Student: The target is a DUF5666 domain-containing protein from Haladaptatus.

Target sequence: MTLVQTLGDVELGERIRMTVDGDSTIEGEATPVDYDPEERLRVEIDGEEDSRVRRDVRADRKNGDWTTPKVRRYTPNQGDWAVRGVVTDVRIEER

Starting nanobody, numbered sequentially: EVQLVESGGGLVQPGGSLRLSCAASGVTGNIILRGWFRQAPGKGREFVATHTDDGTYDRTNYADSVKGRFTISRDNAGNSVYLQMNSLRAEDTAVYYCLFFVEEGVSGGVNYLYWGQGTQVTVSS

This is the structural model for those sequences.
Amino acid sequence: MTLVQTLGDVELGERIRMTVDGDSTIEGEATPVDYDPEERLRVEIDGEEDSRVRRDVRADRKNGDWTTPKVRRYTPNQGDWAVRGVVTDVRIEER
Amino acid sequence: EVQLVESGGGLVQPGGSLRLSCAASGVTGNIILRGWFRQAPGKGREFVATHTDDGTYDRTNYADSVKGRFTISRDNAGNSVYLQMNSLRAEDTAVYYCLFFVEEGVSGGVNYLYWGQGTQVTVSS
């Protein structure tokens, strides 16, 4: 399965583990999942100590092609999402 | 068939320099990440450096242990990646592996991670 398909199949409350930029590991509970197979994928990842800081994974479909999913981070003082890396692997952790 | 070939390893004294090269052939997609990992005897594979560039996102990352001493770079075509290693230390002794992360497929979202065979770097006085 592709990275987009794997992330798009994540159910609310499942834990995901991602490798970012070939090095870093990010893991957490997925909520919510916003997946439109023709337009976009967005999965928010819980697990930040500061509840005002958010993380998600986003990919977009442009001209029929998906971009590679990227991890983004939102901080209140910036007021926008910033790309923090490219997802290079995803695993869904069953409970 | 994608093949990655490393070169430039060898024996060097502490404080010396080496430049590693990795050439890719057979790549038909977009290479969006190029990097180097290393493995010392009896240890797991360790992150060294990556350069991610997909045309809109551009970021270079280094392991703390090599920052300021190692520099990752690439050729203009992007099919080769390099690691300039300066101020080498005994703890840098390892087999160094290059990797490419490639975005392929007509619809996107298909990614492959390719590894080289490795090149030995030995830092010894």
């Amino acid at each position: 399965m592709t990275l987009v398909q794997t992330l798009g199949d994540v159910e609310l409350g499942e834990r995901i583990r991602m490798t970012v930029d070939g090095d870093s590991t990010i893991e957490g509970e997925a909520t919510p999942v916003d997946y439109d197979p023709e337009e976009r994928l967005r999965v928010e990842i819980d697990g930040e100590e500061d509840s005002r800081v958010r993380r998600d994974v986003r990919a977009d479909r442009k001209n029929g092609d998906w971009t590679t999913p990227k991890v983004r981070r939102y901080t209140p003082n910036q007021g926008d999402w910033a790309v923090r890396g490219v997802v290079t692997d995803v695993r869904i952790e069953e409970r | 068939e994608v093949q990655l070939v490393e070169s430039g390893g060898g024996l060097v004294q502490p404080g010396g320099s080496l430049r590693l090269s990795c050439a890719a052939s057979g790549v038909t997609g977009n290479i969006i990440l190029r990097g180097w990992f290393r493995q010392a005897p009896g240890k797991g594979r360790e992150f060294v450096a990556t350069h991610t560039d997909d045309g809109t996102y551009d970021r270079t990352n280094y392991a703390d242990s090599v920052k300021g001493r190692f520099t990752i770079s690439r050729d203009n075509a992007g099919n080769s990646v390099y690691l300039q290693m300066n101020s080498l230390r005994a703890e840098d002794t390892a087999v160094y592996y290059c990797l490419f992360f490639v975005e392929e497929g007509v619809s996107g979202g298909v990614n492959y991670l390719y590894w080289g065979q490795g090149t030995q770097v030995t830092v010894s006085s």

Tutor: Every structure and outcome here is a computed prediction, with no laboratory measurement behind it.

Student: What do T50K and Y57W do together in the binder's CDR2?

Tutor: Predicted binding is unchanged. Thr50 hydrogen-bonds to the backbone of target Asp21, whereas Lys50 forms a salt bridge with that aspartate. Trp57 lies against target Lys70, Val83 and Val86, but lacks Tyr57's hydrogen bonds to Asp21 and the backbone of Arg84 and Gly85. Binder Thr52 also loses its bond to Asp21. Gains and losses may cancel, and the starting design remains the parent sequence.

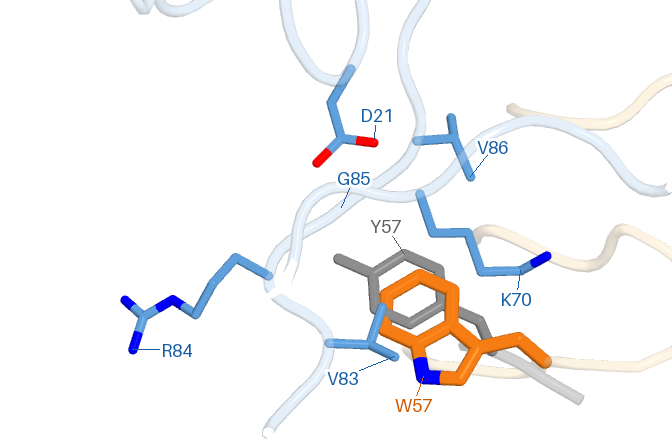
Y57W near target Asp21, Lys70 and Val83 to Val86, with the old side chain gray, the new one orange and target residues blue. Each close-up shows one of several predicted models, with close polar atoms joined by dashes; the description keeps to bonds found in a majority of the models.

Student: How about F101I in CDR3?

Tutor: This variant is expected to be a weaker binder. Phe101 rests against target Thr88, and with isoleucine the model cannot place the nanobody reliably. A broad, flat ring may cover this surface better than a smaller, branched side chain, so Phe101 stays.

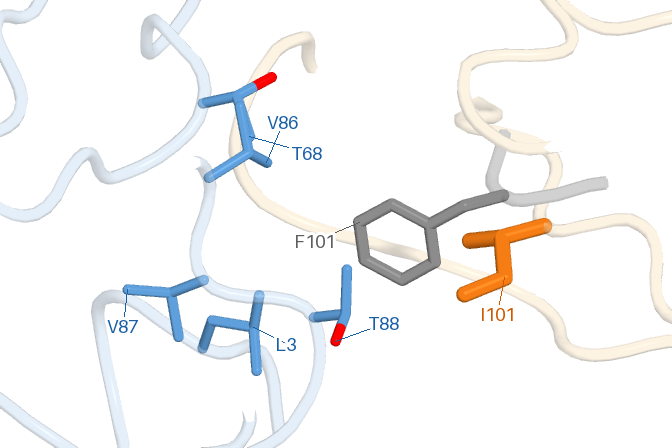
F101I beside target Leu3, Thr68 and Val86 to Thr88.

Student: And L33I in CDR1?

Tutor: Predicted binding is reduced, so the mutation is dropped. Leu33 sits against target Asp21, while the variant has no dependable binding geometry. Isoleucine is equally large but branches nearer the backbone, which suggests that shape matters here.

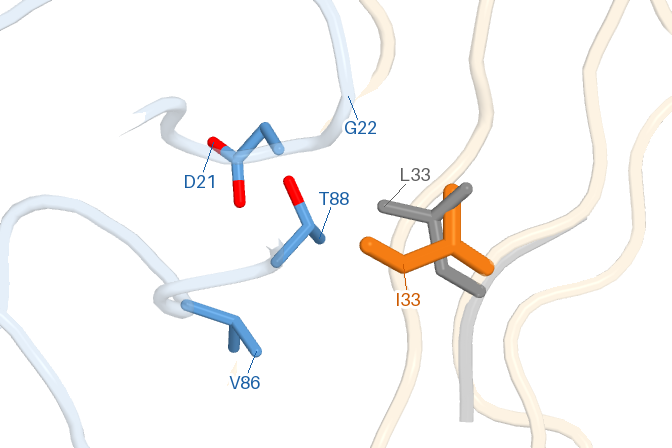
L33I near target Asp21, Gly22, Val86 and Thr88.

Student: What happens with G29S, also in CDR1?

Tutor: The prediction is for weaker binding, and the glycine stays. Gly29 makes no consistent contact with the target, so contacts don't explain why the serine variant's placement becomes uncertain. Glycine may allow a loop conformation that serine disfavors.

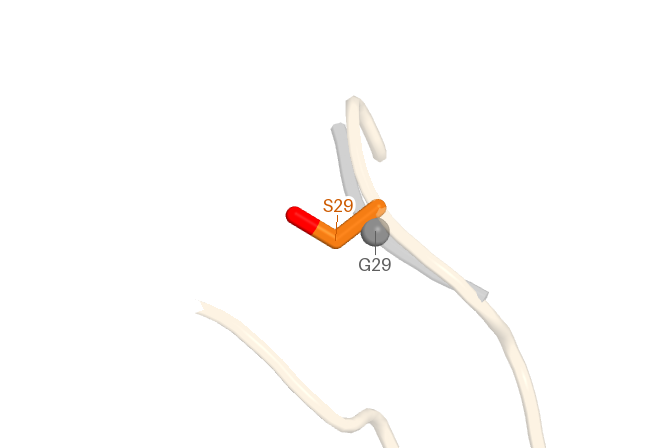
G29S, with no target residue close enough to be drawn.

Student: Suppose L33Y is paired with G109V in CDR3?

Tutor: Predicted binding falls, and neither is kept. Leu33 contacts target Asp21, and Gly109 grazes target Thr2 and Trp66. Both replacements add bulk that could crowd the interface, but without a reliable model of the complex, I can't single out either.

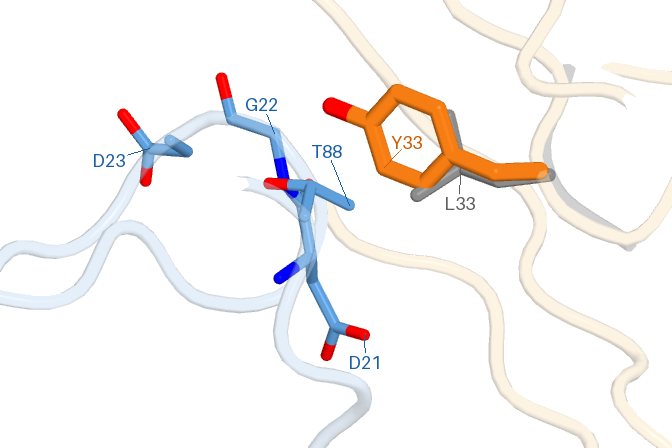
L33Y near target Asp21 to Asp23 and Thr88, with the variant superimposed on the earlier design's pose.

Student: What about I32F in CDR1 with V106Q in CDR3?

Tutor: That pair is expected to give a weaker binder, so the parent sequence stands. Ile32 leans on target Thr68, while Val106 only brushes target Gly64 and Asp65. The variant's position on the target is uncertain. A ring might fit poorly at 32, though the glutamine could also contribute.

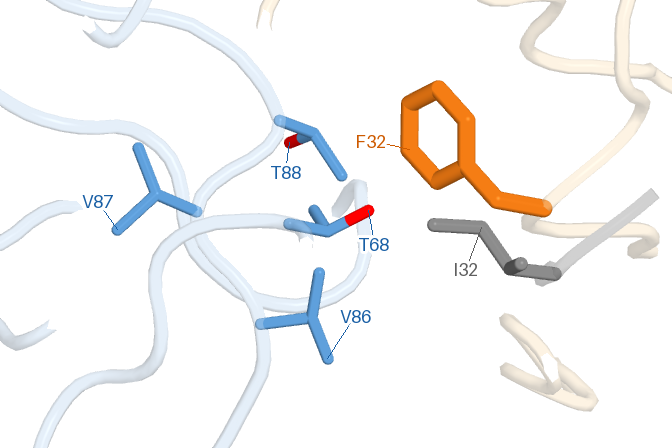
I32F beside target Thr68 and Val86 to Thr88.

Student: How do G105R and S107Q fare in CDR3?

Tutor: Predicted binding is improved, and both enter the parent sequence. Gly105 hardly reaches target Asp65, whereas Arg105 packs against it. Ser107 skims target Arg61, Gly64 and Asp65, and Gln107 skims only Asp65. A long, positive side chain plausibly suits that acidic residue, although no salt bridge appears and the mutations' effects can't be separated.

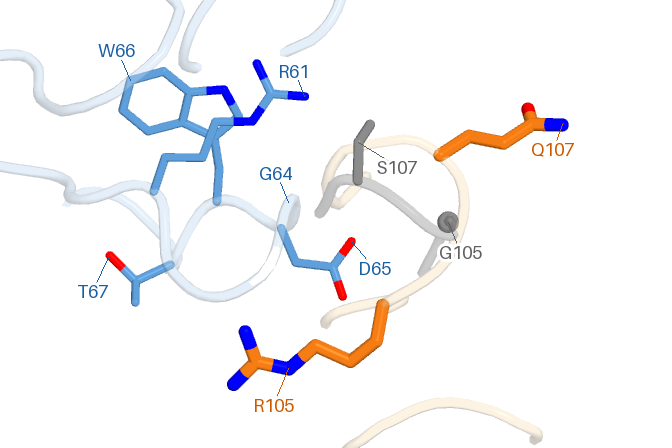
G105R and S107Q near target Arg61 and Gly64 to Thr67.

Student: What does Y57E do by itself?

Tutor: Predicted binding stays about the same. Tyr57 hydrogen-bonds to target Asp21 and lies along Val83 to Val86, while Glu57 makes no lasting contact. Meanwhile, binder Arg59 gains a salt bridge with Asp21, and binder Asp54 trades its salt bridge to target Lys70 for packing against Lys70 and Val86. Neighbors apparently compensate, so even a well-connected residue can be replaceable. The parent sequence keeps Tyr57.

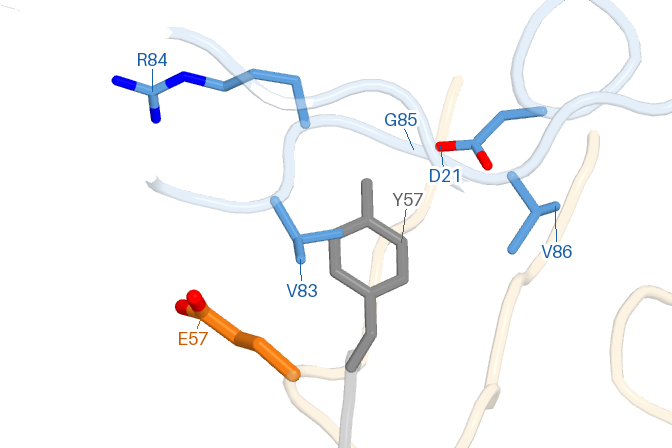
Y57E near target Asp21 and Val83 to Val86.

Student: And F101P together with R105N?

Tutor: This is expected to be a much weaker binder, and it is set aside. In the parent sequence, Phe101 covers target Val86 and Thr88, and Arg105 meets target Asp65. The variant has no trustworthy placement. Proline removes the ring and constrains the backbone, while asparagine gives up reach and charge. The result agrees with F101I, but both mutations may matter.

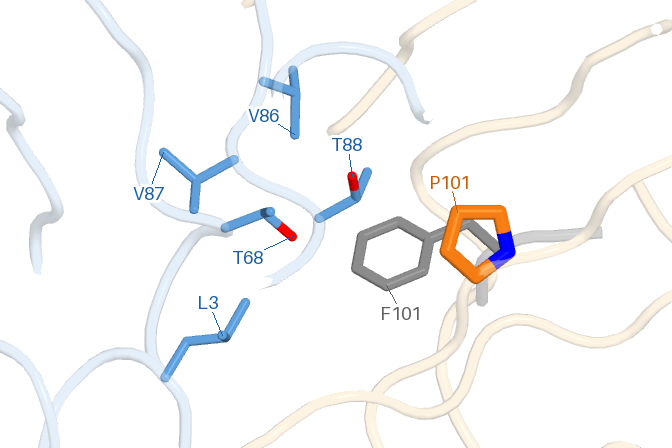
F101P beside target Leu3, Thr68 and Val86 to Thr88.

Student: What is the effect of V106T?

Tutor: The variant is expected to be a stronger binder and becomes the parent sequence. Val106 just grazes target Asp65, Thr106 has no persistent contact, and binder Tyr57 stops packing against target Val86. The contacts therefore don't explain the gain. Perhaps a polar group of similar shape is more comfortable on an exposed loop.

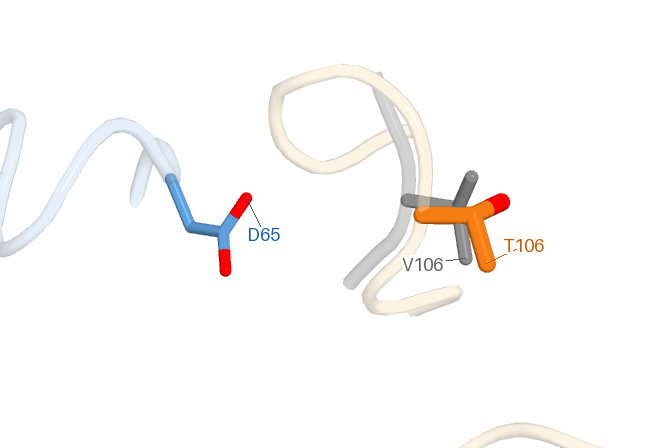
V106T near target Asp65.

Student: How about N111I, further along CDR3?

Tutor: Predicted binding is sharply reduced, so Asn111 stays. It nestles against target Leu3 and Thr68 and hydrogen-bonds to Thr68. With isoleucine, no reliable arrangement emerges. Its side chain cannot make that bond, which suggests this spot needs a polar partner as well as a snug fit.

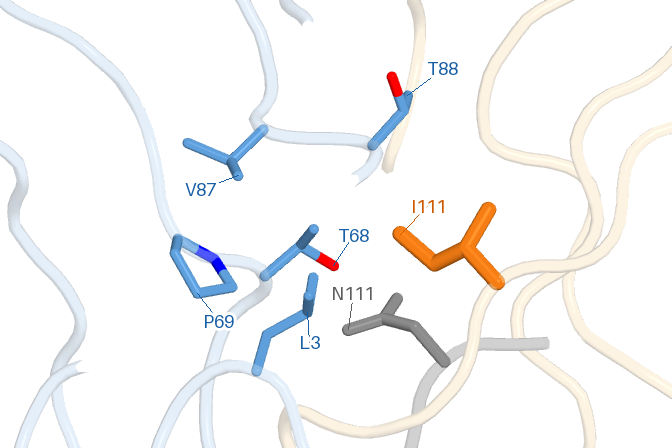
N111I among target Leu3, Thr68, Pro69, Val87 and Thr88.

Student: What comes of T52V with G55D in CDR2?

Tutor: Together they improve predicted binding, and both are carried forward. Thr52 hydrogen-bonds to target Asp21 and touches Val86. Val52 gives up the bond and packs against both. Position 55 has no regular target contact before or after. Nonpolar packing beside Val86 may be worth more than the bond, though Asp55 could be acting through the loop's shape.

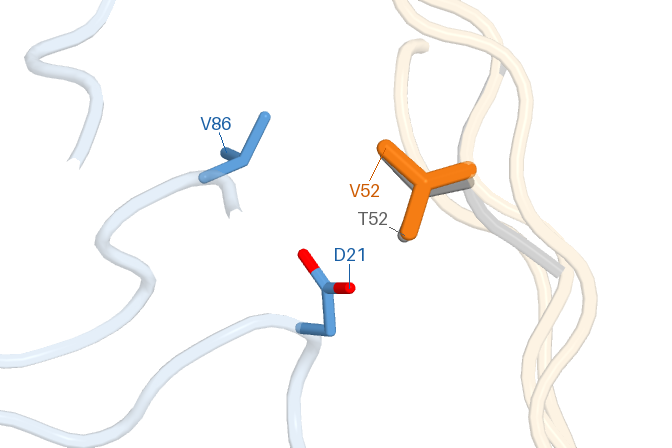
T52V beside target Asp21 and Val86.

Student: And R34V in CDR1 with T106R in CDR3?

Tutor: Predicted binding is essentially level, and the parent sequence is retained. Neither position holds a steady contact with the target, before or after. Binder Ile32 shifts from target Thr68 to Val86, and binder Arg105 gains a salt bridge with target Asp65, but these adjustments bring no net benefit.

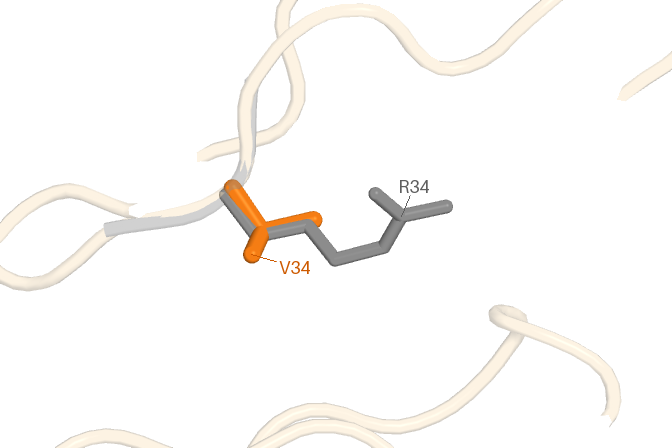
R34V, with no target residue near enough to be drawn.

Student: What if V52N is combined with Y57R?

Tutor: A far weaker binder is expected, and both are discarded. Val52 contacts target Asp21 and Val86, while Tyr57 bonds to Asp21 and the Arg84 backbone and lies along Val83 to Val86. The variant cannot be placed with confidence. Asparagine may suit Val86 poorly, and arginine may be repelled by Arg84. Position 57 tolerates other replacements in earlier variants, so losing tyrosine is unlikely to be the whole explanation.

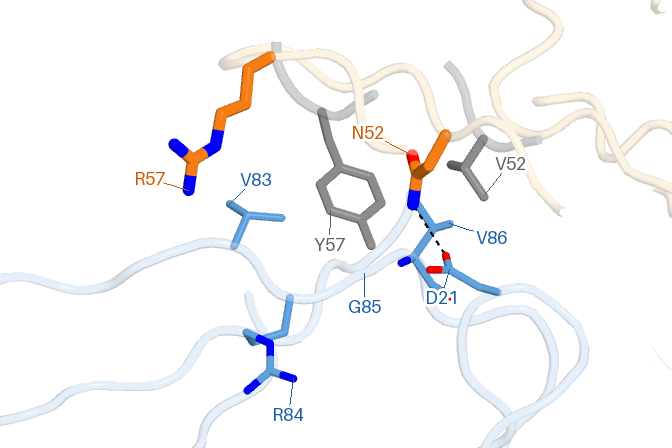
V52N and Y57R near target Asp21 and Val83 to Val86.

Student: What does D54I do in CDR2?

Tutor: Predicted binding is improved, and Ile54 joins the parent sequence. Asp54 forms a salt bridge with target Lys70, whereas Ile54 packs against that lysine, and binder Ile32 gains contact with target Val86. Lysine's long hydrocarbon stem offers a nonpolar surface. Covering it may be worth more than an exposed salt bridge, which competes with water.

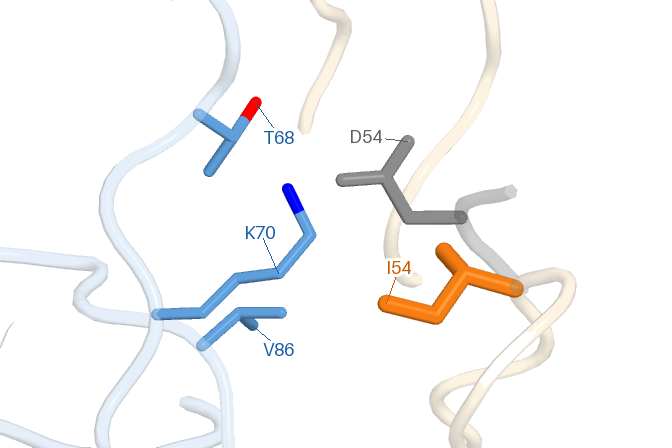
D54I near target Thr68, Lys70 and Val86.

Student: How does L33I fare alongside V110I in CDR3?

Tutor: Predicted binding is greatly reduced, and neither is adopted. Ile33 still meets target Asp21, and Ile110 meets target Thr2 as Val110 does. Binder Asp55 gains a salt bridge with target Lys70, but binder Ile32 loses target Val86 and binder Glu103 loses target Thr67. These shifts hardly explain so large a drop. L33I is unfavorable alone in an earlier parent sequence, making it a suspect, while V110I is never isolated.

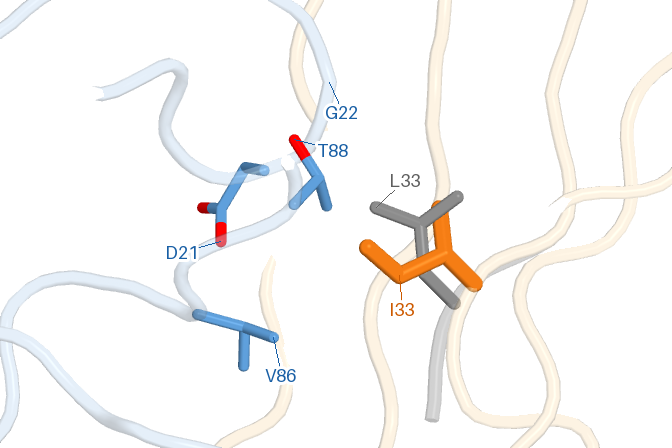
L33I beside target Asp21, Gly22, Val86 and Thr88.

Student: Which design comes out best overall?

Tutor: The one carrying T52V, D54I, G55D, G105R, V106T and S107Q. It is expected to be a much stronger binder than the start, although its modelled interface is only moderately confident.

Final sequence: EVQLVESGGGLVQPGGSLRLSCAASGVTGNIILRGWFRQAPGKGREFVATHVDIDTYDRTNYADSVKGRFTISRDNAGNSVYLQMNSLRAEDTAVYYCLFFVEERTQGGVNYLYWGQGTQVTVSS

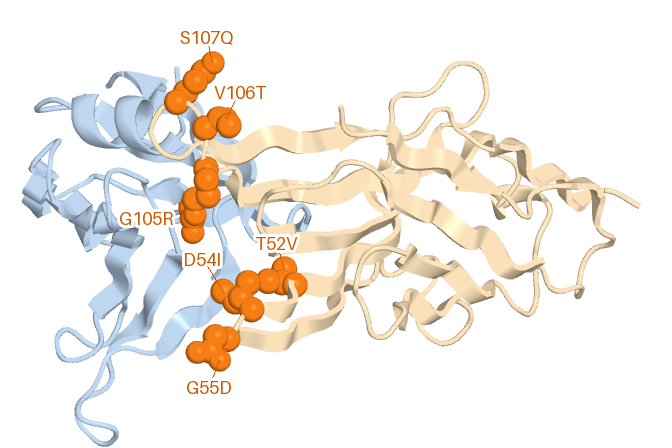
The whole final complex, with the target pale blue, the binder pale orange and the side chains that differ from the start as orange spheres.

Student: So what does this target want from a binder?

Tutor: Around target Asp21, the predictions favor leucine at binder position 33, with hydrogen bonds from Thr50, Tyr57 and Asn61, although 50 and 57 tolerate some replacement. Binder Phe47 covers nearby target Asp23. At target Val86 and Lys70, they favor aliphatic packing from binder Ile32, Val52 and Ile54, with the clearest evidence at 54.

In CDR3, they favor an aromatic ring at 101 against target Thr88, and asparagine at 111 against target Leu3 and Thr68. Binder Glu103 also bonds to Thr68, Val110 meets target Thr2, and the backbones of Gly108 and Gly109 bond to target Trp66 and Asp65. Threonine is preferred to valine at 106, and Arg105 and Gln107 are supported as a pair.

The predictions argue against replacing the binder's Gly29 with serine, or its Leu33, Phe101 or Asn111 with isoleucine. Extra bulk at 32, 33 or 109, proline at 101, and Asn52 with Arg57 are also suspect, though they appear only in combinations. Avoid counting on a new salt bridge alone, since the predictions here seem to favor well-fitted packing with selected hydrogen bonds preserved.